# Side-chain choices in a minibinder against anaerobic ribonucleoside-triphosphate reductase-activating protein

The target is anaerobic ribonucleoside-triphosphate reductase-activating protein.

Target sequence: MNYAKIVPCDIANGEGVRVTLFVQGCNHHCPGCQNPTTWDPNGGQPFTDETLDKIVDLLRPEYIQGLTLTGGDPLLPGNRETVEKIVRRVWQEFEEKKDVWLWTGYKWEDLWNQDSLVVEILANINVLVDGPFIEAEKDISLPYMGSKNQRVIDIKWSLGYKEPTLWWTQEEKGK

Starting binder: SREFERKAQEFEEKFEEMGFEERAINILKALAMMAGKKAISVEMLRELYELFQKKFPGLSDEQKELVKEFFELLIEEVEQ

Structure prediction before any mutation:
Amino acid sequence: MNYAKIVPCDIANGEGVRVTLFVQGCNHHCPGCQNPTTWDPNGGQPFTDETLDKIVDLLRPEYIQGLTLTGGDPLLPGNRETVEKIVRRVWQEFEEKKDVWLWTGYKWEDLWNQDSLVVEILANINVLVDGPFIEAEKDISLPYMGSKNQRVIDIKWSLGYKEPTLWWTQEEKGK
Amino acid sequence: SREFERKAQEFEEKFEEMGFEERAINILKALAMMAGKKAISVEMLRELYELFQKKFPGLSDEQKELVKEFFELLIEEVEQ
């Protein structure tokens, strides 16, 4: 897996102050995509064990709430082995002390028919933002999504009920 | 410094009094910890100020002024 960048102090992609990893590789190629330079899986630089150690060190301070996985698509088939290793390592180091948010162009309903690595990744994250960016549904007022079709899913709750339970909705004030 | 910590606590109380969202206050508290530990640069603080305005676009003029004053305090602490 390659990655574009690591943002050590990010407030734009999730809740609190976060470490954000922008991975390379995406097959969705959504019209109006904000990150088209992340489509090429061979772009950016190699993700190594040293890269993972750096991310873990960036996560240690108490003022960092968690890790965000975004960029291209962390669930692109070629990325899944490395992303599973990342979320497993973060769980091993921090357990519930750090959360993990993940953005994907895949939909929740389609992910369960894919390989076992996707299930293992989802089991080790807290929040999934699913769905492709759809330019006709773009809404800059949305706090987590680029377009209205996307969802912010509470993974731990959703796995318990085997259906997507939203972590955030426009209808719930103060969430 | 103890003076910085006292001033940051006064701002936190003002944020609560002025009705800031809890998620906004949590970010501002984290930034104060980073500034007090010298774990963040002035350049990063300036960038985060702009991102904060974009993340919370519904702030009143009075709320925006309080946020601006807070970031000025953080920058002063980091420059020491």

All structures and outcomes here are computed predictions, and none has been confirmed by experiment.

## p.Arg23Ile, p.Ile27Ala, p.Ala39Leu

How does the starting binder respond to two replacements in helix 2 and one in a loop?

The calculation strongly disfavors them, and the candidate has no reliable placement. Isoleucine cannot reproduce Arg23's salt bridge to target Glu15 or its hydrogen bond to target Tyr144, while alanine offers less than Ile27 against target Ile11 and Gly16. Either loss could matter.

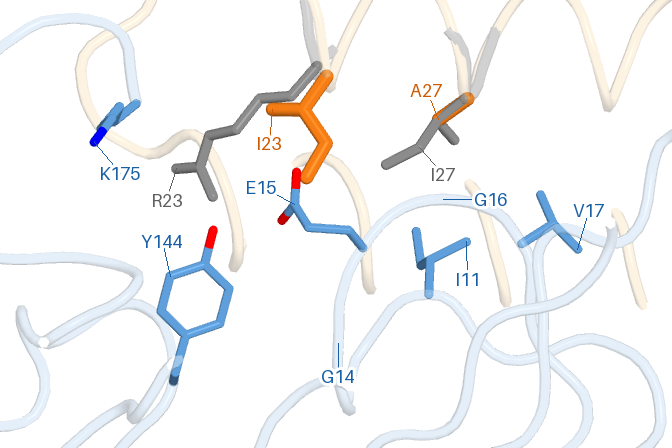
Replacements p.Arg23Ile and p.Ile27Ala are laid onto the earlier pose, old side chains gray and new orange, with target residues including Ile11, Glu15 and Tyr144 blue. Throughout, dashed lines are the polar contacts of just the one model drawn; the discussion ignores those that don't recur across predictions.

## p.Met44Gln

Does a polar side chain at this helix 3 position make a difference?

Predicted binding is about the same. Methionine only grazes target Cys9, and glutamine only grazes target Pro8 and Cys9, so little seems to be at stake.

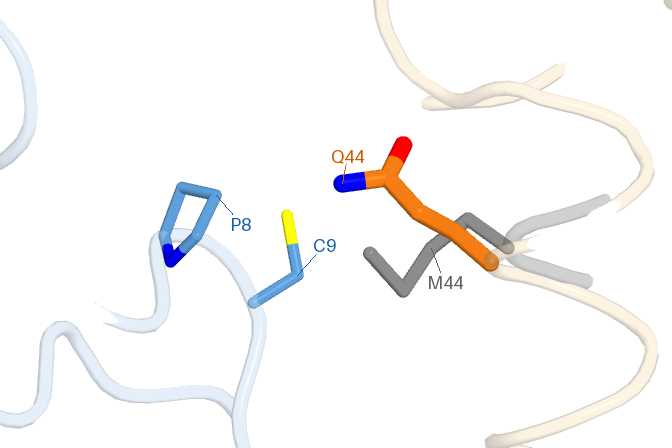
Replacement p.Met44Gln appears beside target Pro8 and Cys9.

## p.Met34Ala

What follows from shortening this methionine in helix 2?

The candidate is predicted to bind better and becomes the current lead. Met34 lies against target Cys9 and Tyr63, whereas alanine keeps only Tyr63. Binder Leu31 now reaches target Val17, and binder Ile40 reaches Cys9, although binder Ile27, Lys37 and Lys55 lose some packing. The smaller side chain may let its neighbors settle more comfortably.

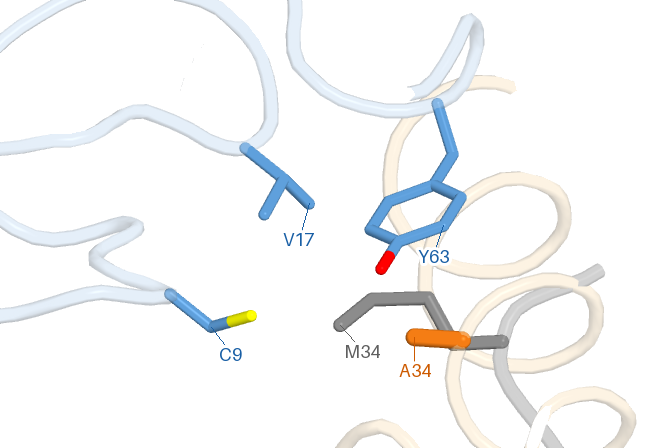
Replacement p.Met34Ala is shown with target Cys9, Val17 and Tyr63.

## p.Glu21Pro, p.Ala32Gly, p.Glu79Gln

What do a loop proline, a helix 2 glycine and a helix 4 glutamine do together?

The calculation is essentially indifferent, and they are not kept. None of these positions holds a lasting target contact before or after.

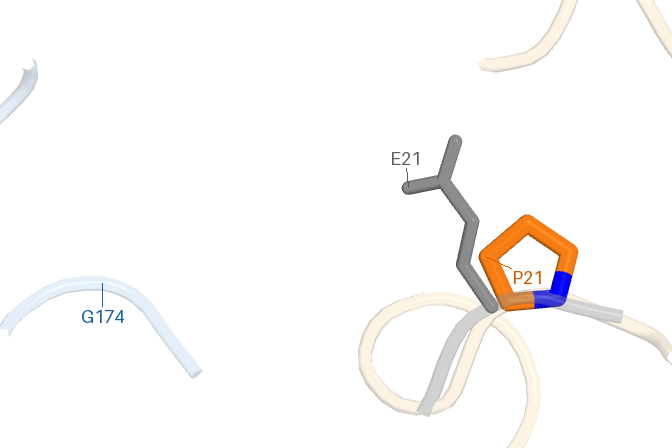
Replacement p.Glu21Pro is drawn with target Gly174.

## p.Leu31Trp, p.Met33Val, p.Leu48Phe

How do two aromatic rings and a valine fare in helices 2 and 3?

They are predicted to weaken binding greatly. In the current lead, Leu31 meets target Val17, Met33 meets target Glu62 and Tyr63, and Leu48 meets target Cys9 and Ile11. The rings may crowd these spots, but no dependable complex emerges to show it.

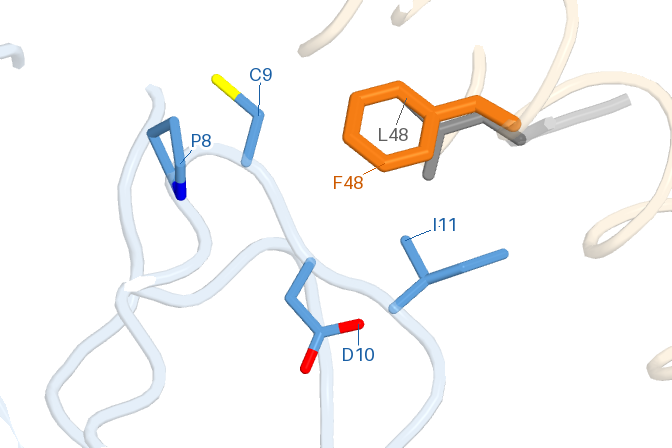
Replacement p.Leu48Phe appears with target Pro8 through Ile11.

## p.Glu21Lys, p.Arg23Gln, p.Leu48Tyr

What happens when a loop charge reversal accompanies glutamine in helix 2 and tyrosine in helix 3?

This candidate is far inferior by the score. Tyr48 adds a hydrogen bond to the backbone of target Cys9, but Gln23 loses arginine's bonds to target Glu15 and Tyr144. Binder Ile40 and Phe52 also lose their packing against target Cys9 and Ile11, respectively. The losses apparently outweigh the new bond.

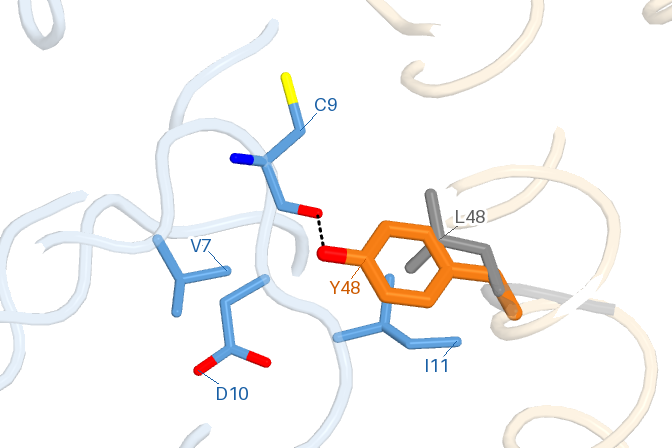
Replacement p.Leu48Tyr is shown with target Val7, Cys9, Asp10 and Ile11.

## p.Arg23Thr, p.Ala30Val, p.Leu31Tyr

What comes of shortening one helix 2 side chain and enlarging two others?

Binding is predicted to be much worse, with no trustworthy docking. Threonine probably cannot span arginine's distance to target Glu15. Binder Ala30 and Leu31 both rest on target Val17, where extra bulk may not fit.

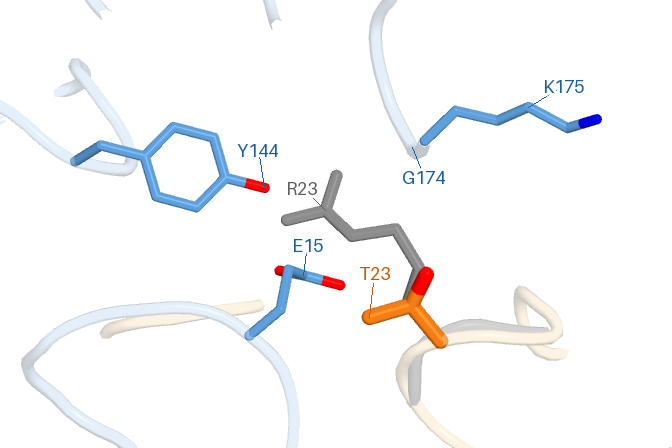
Replacement p.Arg23Thr is laid onto the earlier pose near target Glu15 and Tyr144.

## p.Ile27Leu, p.Ala34Ile, p.Leu48Met

Does exchanging one hydrophobic side chain for another matter in helices 2 and 3?

Here the exchanges are strongly disfavored by the calculation, leaving the binder's position uncertain. The current lead sets Ile27 against target Gly16, Ala34 against target Tyr63, and Leu48 against target Cys9 and Ile11. Shape seems to matter beyond hydrophobicity, though no single replacement can be blamed.

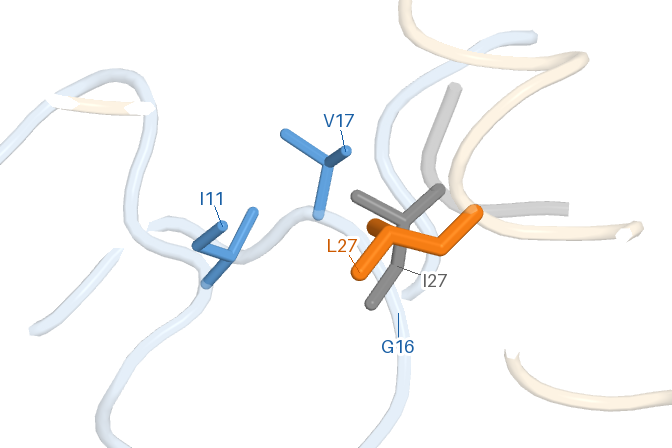
Replacement p.Ile27Leu appears beside target Ile11, Gly16 and Val17.

## p.Arg23Lys, p.Met33Arg, p.Ala34Leu

How does helix 2 fare with lysine, arginine and leucine at these positions?

The candidate is predicted to bind far worse and yields no convincing complex. Lysine keeps a positive charge for target Glu15 but lacks arginine's hydrogen-bonding geometry. Arg33 and Leu34 might also crowd target Tyr63, which both original residues touch.

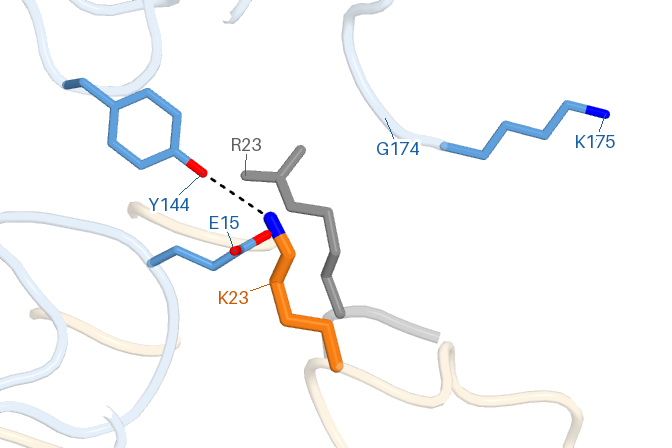
Replacement p.Arg23Lys is drawn with target Glu15 and Tyr144.

## p.Ile27Arg, p.Ile40His, p.Phe52Gln

What is the effect of polar residues in helix 2, the following loop and helix 3?

Predicted binding weakens sharply, and placement becomes unreliable. Binder Ile27, Ile40 and Phe52 cover target Gly16, Cys9 and Ile11, respectively. Burying polar groups there is probably costly, since they must shed water.

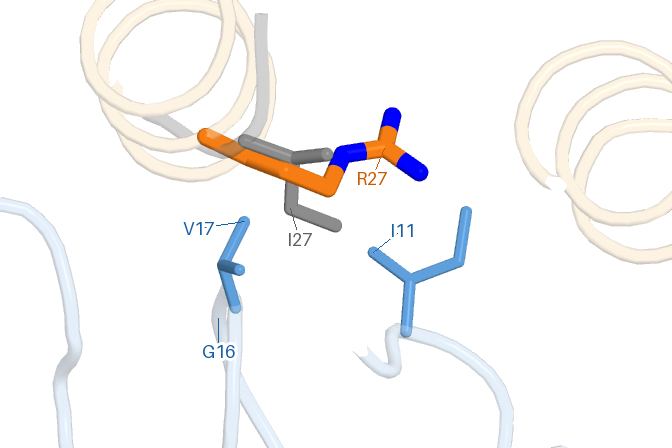
Replacement p.Ile27Arg is laid onto the earlier pose by target Ile11, Gly16 and Val17.

## p.Lys37Arg, p.Leu51Val, p.Phe52Asp

What results from arginine in helix 2 with valine and aspartate in helix 3?

By the score, the combination is far inferior, and its contacts cannot be trusted. Lys37 merely brushes target Tyr63, but Leu51 and Phe52 both press against target Ile11. Shrinking that hydrophobic patch and adding a charge is a plausible cause.

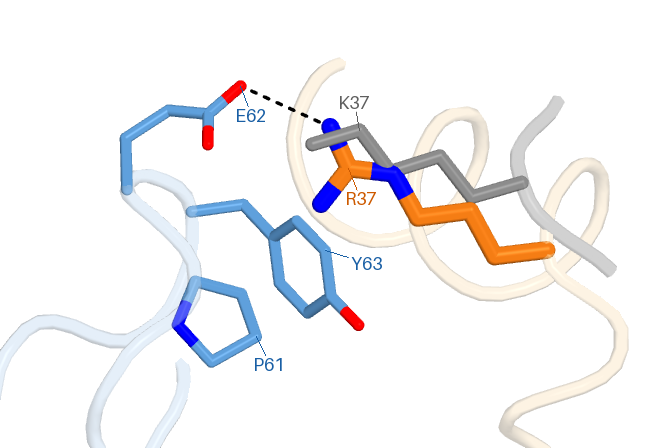
Replacement p.Lys37Arg appears with target Pro61, Glu62 and Tyr63.

## p.Arg23Glu, p.Ala30Phe, p.Ile40Glu

How do two glutamates and a phenylalanine suit helix 2 and the loop after it?

The calculation heavily disfavors them and finds no credible arrangement. Glu23 could repel target Glu15, Phe30 could collide with target Val17 and Tyr63, and Glu40 puts a charge where isoleucine covers target Cys9.

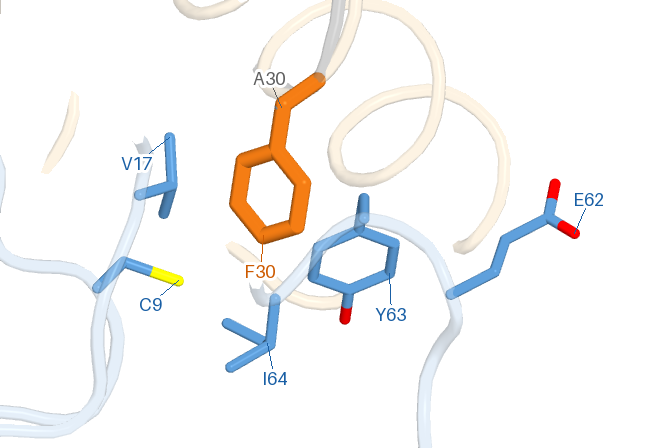
Replacement p.Ala30Phe is laid onto the earlier pose among target Cys9, Val17 and Tyr63.

## p.Met33Gln

Does glutamine behave differently from methionine at this helix 2 site?

The two are about level by the score, so the current lead stays. Glutamine retains packing with target Tyr63 but loses it with target Glu62, suggesting that the latter contact is dispensable.

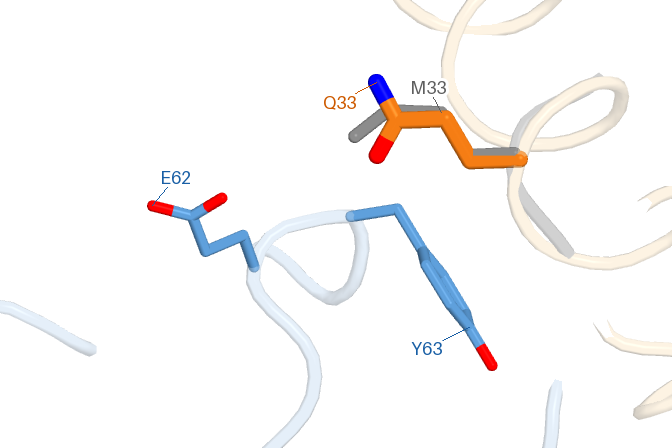
Replacement p.Met33Gln is shown beside target Glu62 and Tyr63.

## p.Ile27Met, p.Ala30Leu, p.Leu31Pro

What do methionine, leucine and proline bring to helix 2?

They are predicted to weaken binding severely. These positions leave target Gly16, Val17 and Tyr63 for a different surface: Met27 meets target Glu120, and Leu30 meets target Trp112, Val119, Leu122 and Ala123. Proline may distort the helix, and leucine may be too large for the original site.

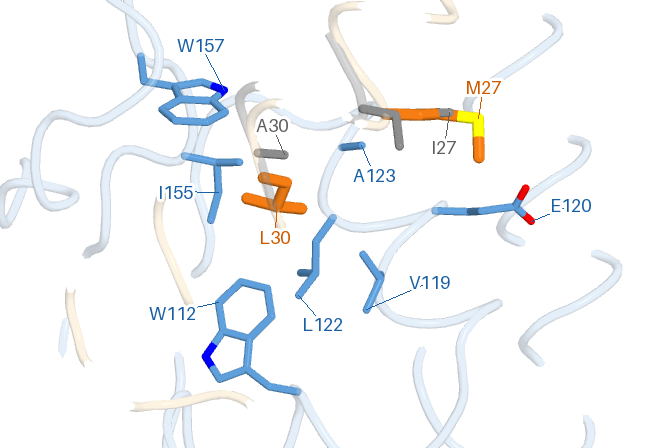
Replacements p.Ala30Leu and p.Ile27Met appear near target Trp112, Val119 and Glu120, with the old binder laid onto the new pose.

## p.Met33Gln, p.Lys37Glu, p.Ala39Gly

What if Gln33 comes with a helix 2 charge reversal and a loop glycine?

The calculation favors this candidate, which becomes the current lead. Glu37 rests against target Tyr63, which lysine only skims, and Gln33 also contacts that ring. Gly39 lightly touches target Cys9 and Tyr63. Since p.Met33Gln alone changes little, the gain probably involves one or both of the other replacements.

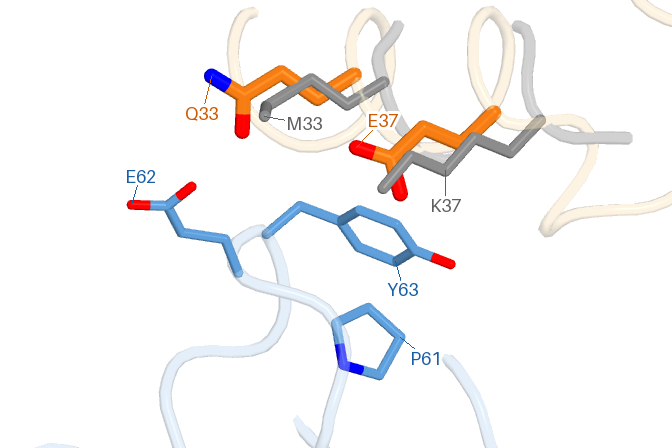
Replacements p.Met33Gln and p.Lys37Glu are drawn with target Pro61, Glu62 and Tyr63.

## p.Ala30Ile

How does a larger hydrophobic residue fare by itself at this helix 2 position?

It is predicted to bind much worse, with no secure placement. Ala30 nestles against target Val17 and Tyr63, apparently with little room to spare. This isolated result agrees with the combined candidates carrying valine, leucine or phenylalanine here.

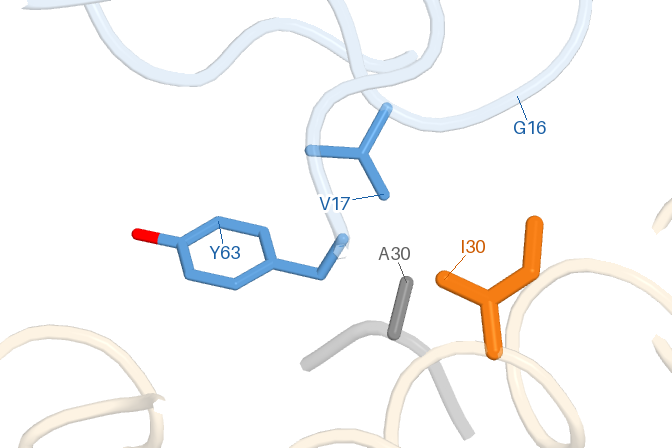
Replacement p.Ala30Ile appears with target Gly16, Val17 and Tyr63.

## p.Arg23Leu, p.Ala30Val, p.Ala34Arg

What happens when helix 2 loses one arginine, gains another and takes a valine between them?

The candidate is far inferior by the score, and its docking is unresolved. Leucine cannot supply Arg23's hydrogen bond to target Tyr144. Val30 and Arg34 replace alanines lying against target Tyr63, so crowding may contribute too.

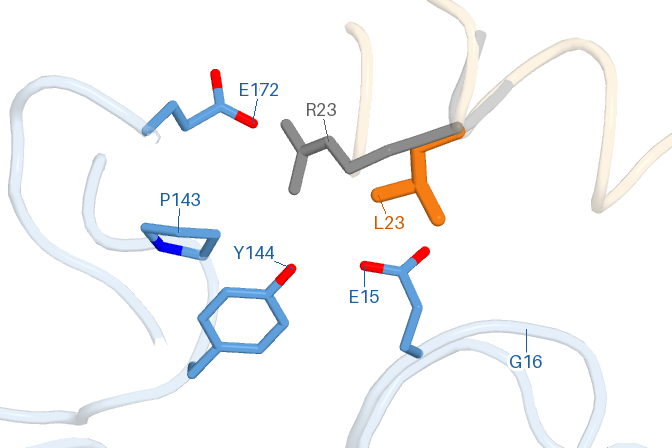
Replacement p.Arg23Leu is laid onto the earlier pose near target Glu15, Pro143 and Tyr144.

## The resulting design and what the target wants

The best design overall carries p.Met33Gln, p.Met34Ala, p.Lys37Glu and p.Ala39Gly. It is predicted to bind far better than the starting binder, and its interface is modelled with confidence.

Final sequence: SREFERKAQEFEEKFEEMGFEERAINILKALAQAAGEKGISVEMLRELYELFQKKFPGLSDEQKELVKEFFELLIEEVEQ

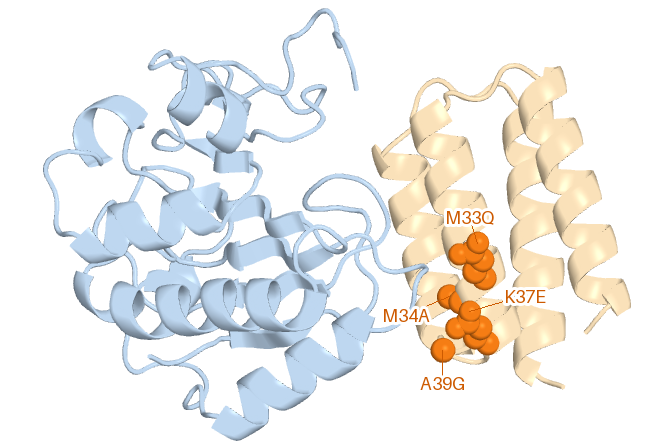
The final complex shows the target in pale blue and the binder in pale orange, with side chains that differ from the start as orange spheres.

In binder helix 2, the predictions favor alanine at positions 30 and 34, against target Tyr63, and single replacements support both choices. They also favor Arg23, which lies along target Glu15 and hydrogen-bonds to target Tyr144, although its earlier salt bridge is absent from the final model. Polar Gln33 and Glu37 are accepted beside Tyr63.

Elsewhere the favored contacts are largely hydrophobic. Binder Ile27 and Leu31 cover target Ile11, Gly16 and Val17, while binder Ile40, Met44 and Leu48 gather around target Cys9. Binder Leu48, Leu51 and Phe52 flank Ile11, and binder Lys55 hydrogen-bonds to the target backbone at Ile11 and Gly14.

The predictions argue most clearly against bulk at binder positions 30 and 34. They also discourage replacing Arg23, putting charges or larger rings into the hydrophobic patch, and placing proline within helix 2, though that evidence comes only from combined replacements.